Designing a minibinder against prefoldin subunit 4

This site on prefoldin subunit 4 combines an exposed strand edge, whose backbone needs hydrogen-bond partners, with nonpolar side chains spread over strands and neighboring helices. Acidic and basic groups lie among them, so a binder has to cover greasy surface without burying unpaired charge. All structures and binding changes described here are computed, not measured.

Target sequence: MASSNSKGTFQPDSDVHISYEDQQKINIFARLNAKLEDIKDDVKIRENDLKSLEDACDEIALFDDDEQIPYLVGEVFIYQDLETTQKCLEEAKEKISAEITALNTKSVGIKDQMSELKAHLYGKFGSHINLEADE

Starting binder, 75 residues: GAEYRIIVGPNPEVRRIVEKVVRELRERGKDIELIIVDDEEEFRRRARAPPAVYAYEVDDEELEEIIEAILRAVQ

Modelled complex:
């Protein structure tokens, strides 16, 4: 789908000779850039979910200990007591926070790989190649 | 009403598993009210209504998490 557009975005000027090995590095850079955008989207979704969980924690703090609270898991509501709900919410927050951390760590690794490829490709092609993503 | 209440949405795979787990718990003497909501828009409205309690969703592990949550709540 979008890979041909990404490949066209990062190609050197048409009058420049590109070895097979350098073309492979350009292709890897494009795939990494696309993956970085996917991770950015995934982080955003999880940040929104984390905020919703934080809001839920604040809201249930006002409930009586005796009230049954509907807790949503996937497509199932389970009515359960306040203590159980608080425990479930904390576990869900911890899980999402860990996933955000893992995604951010993966993002840093991808950025490091892209920086190494960028240094190599700019070293070979100079101003004949543009590896900067549009914003 | 019943001592425990579970509401399940329209996804047939989720309903099948929830019905199986509820049946097993009922055989063990648990008093469970199972409510099935066939309309996805109605289910989503309930999911966002106060009190708004939201769980993290993991597609590939969703069924296992649902089973674990039911077993945790029905004690």
């Amino acid at each position: 789908m979008a890979s041909s557009n990404s490949k066209g975005t990062f190609q050197p000027d048409s009058d420049v000779h590109i070895s097979y090995e350098d073309q492979q590095k350009i292709n890897i850079f494009a795939r990494l850039n696309a993956k970085l955008e996917d991770i950015k989207d995934d982080v955003k979704i999880r940040e929104n979910d984390l905020k919703s969980l934080e809001d839920a924690c604040d809201e249930i703090a006002l409930f009586d200990d005796d009230e049954q609270i509907p807790y949503l898991v996937g497509e199932v509501f389970i009515y359960q007591d306040l203590e159980t709900t608080q425990k479930c919410l904390e576990e869900a927050k911890e899980k999402i926070s860990a996933e955000i951390t893992a995604l951010n760590t993966k993002s840093v690794g991808i950025k490091d790989q892209m920086s190494e490829l960028k240094a190599h490709l700019y070293g070979k092609f100079g101003s004949h190649i543009n590896l900067e993503a549009d914003e | 009403g019943a001592e425990y209440r579970i509401i399940v949405g329209p996804n047939p795979e989720v309903r099948r598993i929830v019905e199986k787990v509820v049946r097993e718990l009922r055989e063990r003497g648990k008093d469970i009210e199972l409510i099935i909501v066939d309309d996805e828009e109605e289910f989503r409205r309930r999911a966002r209504a106060p009190p708004a309690v939201y769980a993290y969703e993991v597609d590939d592990e969703e069924l296992e998490e649902i089973i674990e949550a039911i077993l945790r709540a029905v004690q």

In the starting design, binder R5, I7 and G9 form backbone hydrogen bonds with target Y79, F77 and E75, respectively. The binder's second helix covers target F77, its third lies over target V73, V76 and I78, and a long loop joins the two.

Round 1. The mutation is V to S at position 53, where the binder's loop valine rests against target I69, Y71 and L89. The model suggests that this leaves affinity about where it was. Serine finds no lasting partner, and binder P51 and E65 also lose target contacts. The valine's packing seems dispensable, but the starting design stays.

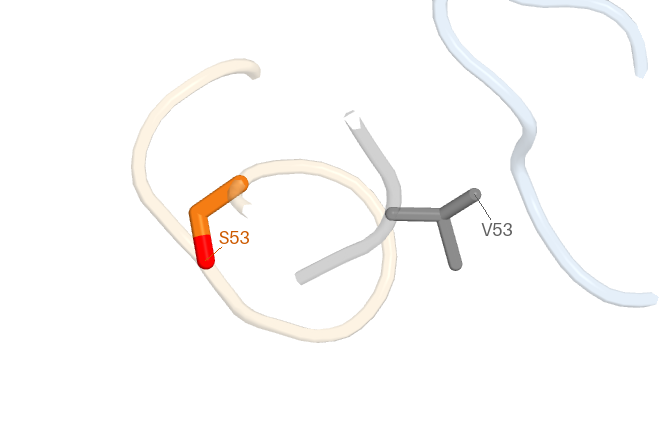
V to S at position 53, with the old side chain gray and the new one orange; target residues, blue in these close-ups, are too distant to be drawn here. Dashes in these pictures mark polar contacts in a single prediction; only those that persist from model to model count as bonds in the text.

Round 2. The mutations are N to D at position 11, a loop residue against target E75, and I to S at position 70, a third-helix residue against target I78. Making both should weaken predicted binding greatly. No reliable docking emerges. Aspartate may repel target E75, and serine gives up a nonpolar contact; either could be responsible.

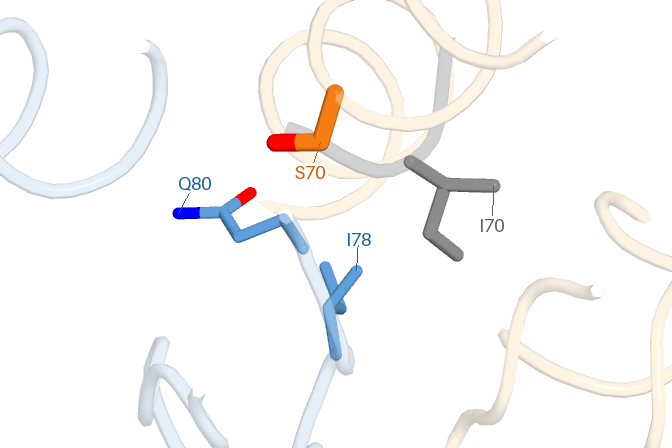
I to S at position 70, with target I78 and Q80.

Round 3. N to Q at position 11, again beside target E75, comes with A to F at position 47, where the second helix meets target F77. For this binder, predicted association is disfavored relative to the best design so far. Glutamine only grazes target E75. The new phenylalanine reaches target F77, but the binder shifts and its F43, R46 and P51 each lose a contact. The ring may be too bulky, though the glutamine could also matter.

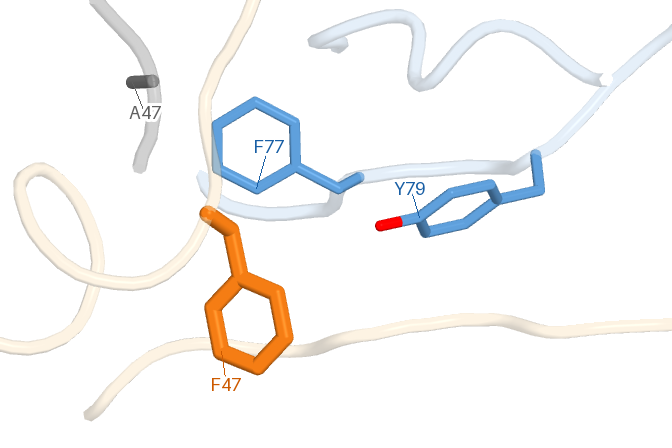
A to F at position 47, with target F77 and Y79.

Round 4. R to Y at position 46, a second-helix residue lying on target F77, comes with V to R at position 53, which touches target I69, Y71 and L89. The model says the pair strengthens the interface, and both mutations are carried forward. Tyrosine keeps the contact with target F77. As the binder shifts, its F43 gains target V76, and its R48 replaces P51 against target F63 and P70. The new arginine sits near the like charge of target K95, so any benefit from it is probably indirect.

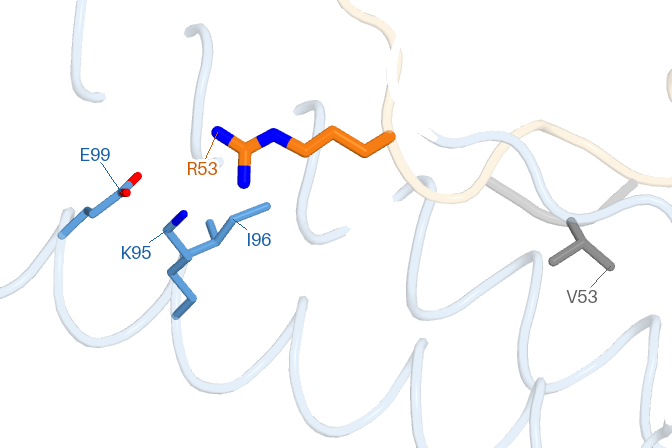
V to R at position 53, with target K95, I96 and E99.

Round 5. The mutations are I to F at position 7, on the pairing strand against target F77 and Y79, and I to Y at position 66, on the third helix against target V73, G74 and V76. Versus the best design so far, this variant is predicted to be a much weaker binder. The model cannot place it with confidence. One or both rings may overfill spaces that suit isoleucine.

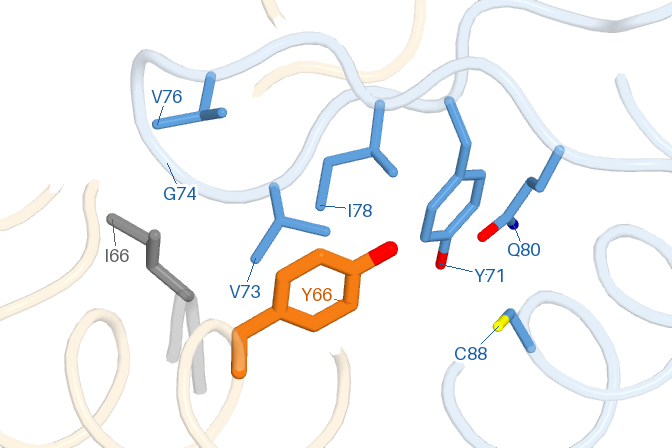
I to Y at position 66, with target residues including V73, G74 and V76.

Round 6. A to V at position 52, a loop residue just brushing target L53 and Y71, comes with R to E at position 72, a third-helix residue that touches target C88 and forms a salt bridge with target E91. My guess from the prediction is that binding is essentially unchanged. Valine settles against target L53, while glutamate has no stable partner. The salt bridge may be worth little, or the new packing may offset its loss. Neither mutation is kept.

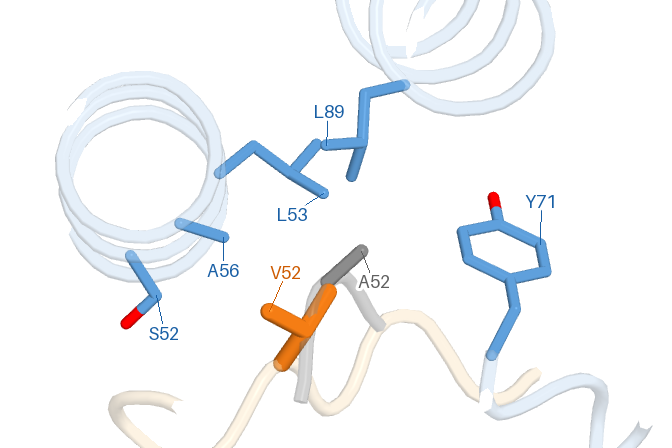
A to V at position 52, with target residues including L53 and Y71.

Round 7. Y to R at position 46, on target F77, comes with E to M at position 62, a loop residue hydrogen-bonded to the backbone of target G74. The model suggests that affinity stays about level. Arginine makes no persistent contact here, and methionine trades the hydrogen bond for packing against target V73 and G74. Gains and losses may cancel, and the round 4 design stays.

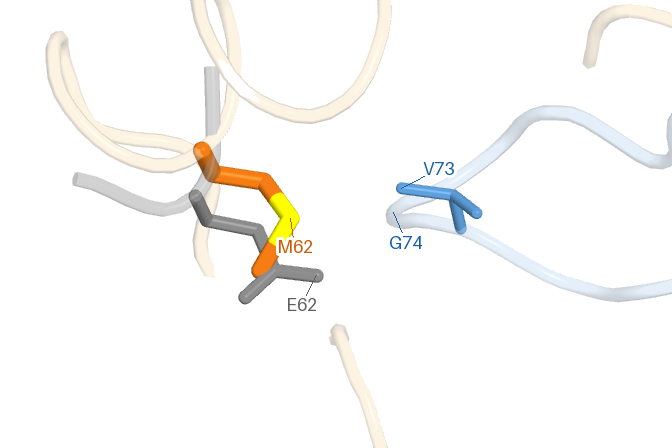
E to M at position 62, with target V73 and G74.

Round 8. The mutation is E to L at position 61, a loop residue in faint contact with target K95. Adding it should make little difference to predicted binding. Leucine reaches target V73 and the binder shifts: its A52 gains target P70 and F77, while its R48 leaves target F63 and P70. This looks like an even exchange, and it is not kept.

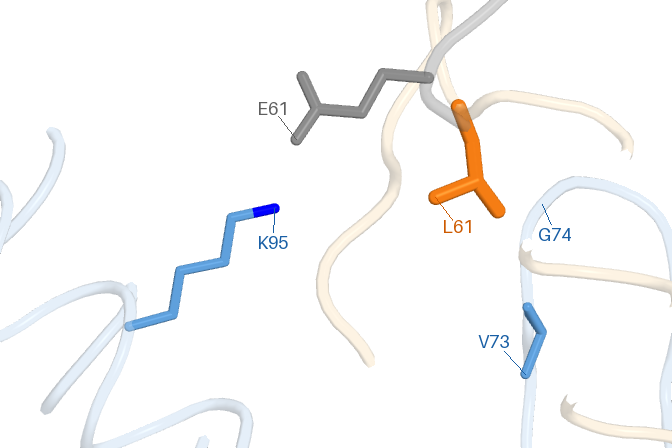
E to L at position 61, with target V73, G74 and K95.

Round 9. A to V at position 47, against target F77, comes with A to S at position 73, where the third helix skims target I78, Y79 and Q80. Predicted association is strongly disfavored relative to the best design so far. No dependable arrangement is found. Branched valine suits a helix less well than alanine and may crowd target F77, in line with round 3, but the serine cannot be ruled out.

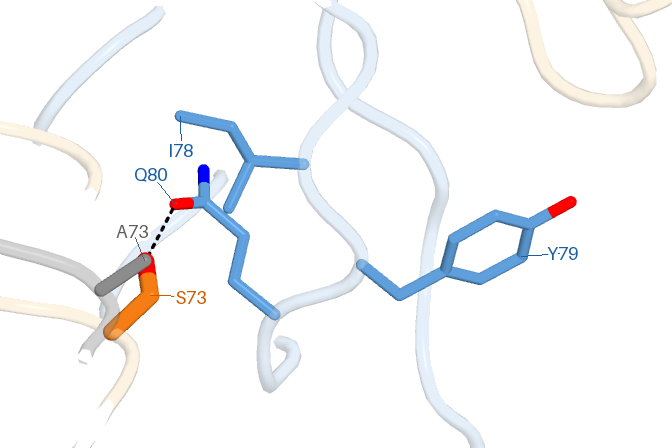
A to S at position 73, with target I78, Y79 and Q80.

Round 10. Both mutations lie in the long loop: P to A at position 50, which touches target E59, and A to P at position 55, which grazes target G74. The model says they strengthen the interface, and both are carried forward. In a shifted pose, the alanine meets target F77 and the proline nestles among target D49, L53, A92 and I96. Binder A52 gains a backbone hydrogen bond with target L72, and binder V18 reaches target V76. Relocating the rigid proline plausibly shapes the loop to fit both strand and helices.

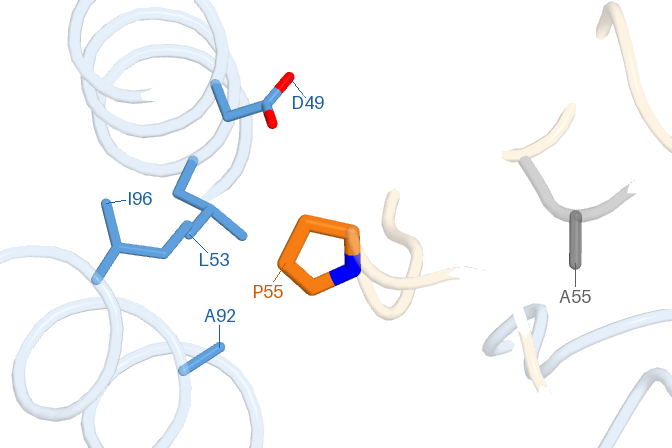
A to P at position 55, with target D49, L53, A92 and I96.

Round 11. Y to R at position 46, on target F77, comes with P to A at position 55, which sits among target D49, L53, A92 and I96. Versus the best design so far, the variant is predicted to be the weaker binder. Arginine keeps the contact with target F77. Alanine leaves the helical patch, and neighboring binder Y56 loses target K95, I96 and E99, suggesting that the proline holds this stretch in place.

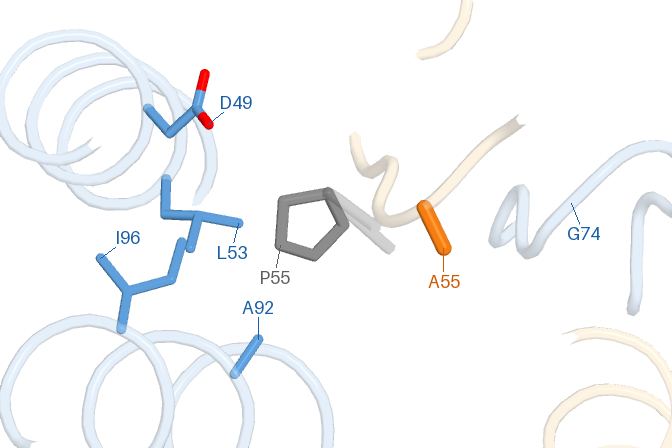
P to A at position 55, with target D49, L53, G74, A92 and I96.

Round 12. The mutation is Y to R at position 46 alone, where the tyrosine lies on target F77. Going by the model, my guess is that it strengthens binding, and it is carried forward. Arginine covers the same ring, so the contacts do not explain the gain, and in round 7's earlier loop setting, paired with another mutation, it showed none. This result does point to removal of the proline as the cause of round 11's decline.

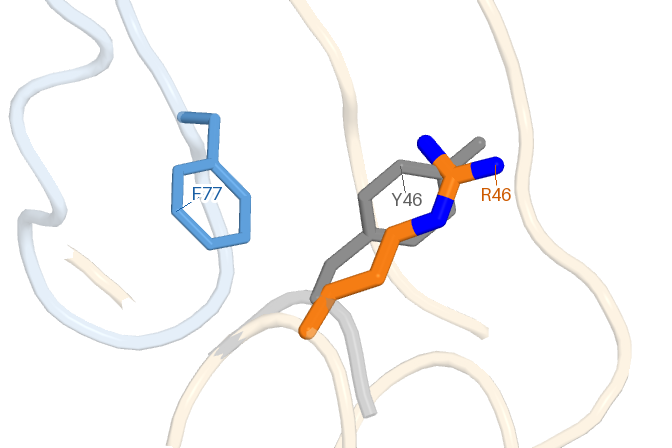
Y to R at position 46, with target F77.

Round 13. V to A at position 18, a first-helix residue on target V76, comes with R to T at position 72, which touches target T84 and C88 and pairs with target E91. The model suggests that affinity remains much as it was. Both new residues lose hold of the target, while binder V8, V14 and V58 pick up target V76, E75 and V73, respectively, perhaps compensating. Neither mutation is kept.

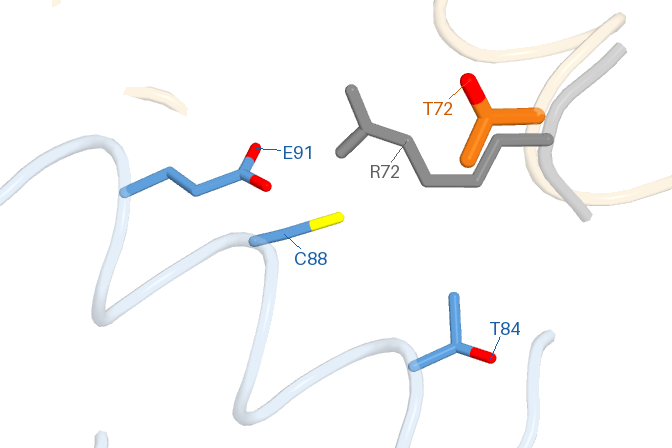
R to T at position 72, with target T84, C88 and E91.

Round 14. The mutations are R to E at position 53, against target L72, and Y to F at position 54, which lies on target Y71 and V73 and bonds to the backbone of target L72. Together they should make predicted binding far weaker. Glutamate hydrogen-bonds to target Y71 and takes over backbone pairing with target L72 from binder positions 52 and 54, while phenylalanine hardly reaches the target. The loop appears to slip out of register, though either mutation could be the cause.

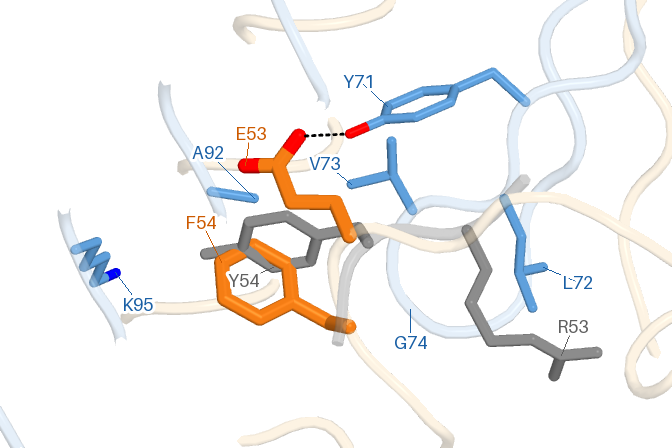
R to E at position 53 and Y to F at position 54, with target residues including Y71, L72 and V73.

Round 15. The mutation is A to L at position 73, where the binder touches target Q80. Predicted association is on par with the best design so far. Leucine adds target I78, but binder R72 loses its packing and its salt bridge with target E91. There appears to be room here without net benefit, so alanine stays.

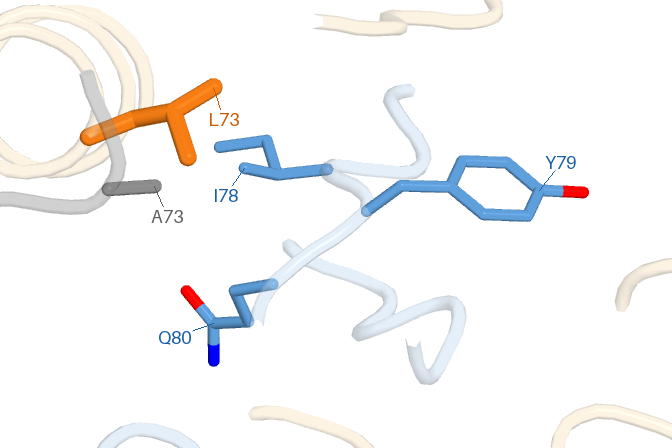
A to L at position 73, with target I78, Y79 and Q80.

Round 16. The mutation is P to E at position 55, set among target D49, L53, A92 and I96. The model says this greatly weakens the interface. Glutamate leaves the patch, and binder Y54 moves off target Y71 and V73 toward target L53 and A92. As with alanine, losing the ring probably costs both shape and packing, and an acid near target D49 and nonpolar neighbors may add a further penalty.

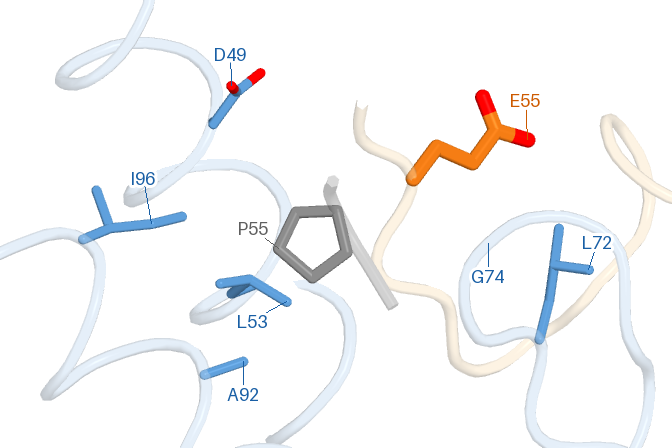
P to E at position 55, with target residues including D49, L53, A92 and I96.

The best design overall comes from round 12, with a confidently modeled interface and far better predicted binding than the start. Its net mutations are P to A at position 50, V to R at position 53 and A to P at position 55.

Final binder: GAEYRIIVGPNPEVRRIVEKVVRELRERGKDIELIIVDDEEEFRRRARAAPARYPYEVDDEELEEIIEAILRAVQ

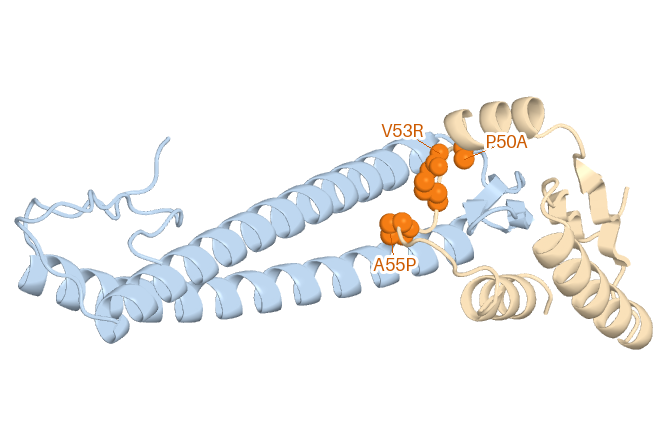
The final complex, with the target pale blue, the binder pale orange and side chains that differ from the start as orange spheres.

The predictions favor a binder that pairs with the target's backbone in two places: positions 5, 7 and 9 along target Y79, F77 and E75, and positions 52 and 54 at target L72. The clearest side-chain preference is for a compact, rigid proline at position 55, against target L53, A92 and I96, with binder Y54 and Y56 packed on either side. Target F77 is covered by binder I7, F43, R46 and A50, and in this setting arginine is preferred to tyrosine at position 46.

On evidence from paired mutations only, the predictions also favor aliphatic side chains at positions 7, 66 and 70, a small alanine at 47 and asparagine at 11. The salt bridge from position 72 appears optional, and extra nonpolar contact at 52, 61, 62 or 73 brings no net predicted gain. The changes to avoid are replacing the proline at 55 and, less certainly, putting an acid beside target E75, enlarging position 7, 47 or 66, or altering binder R53 and Y54 together.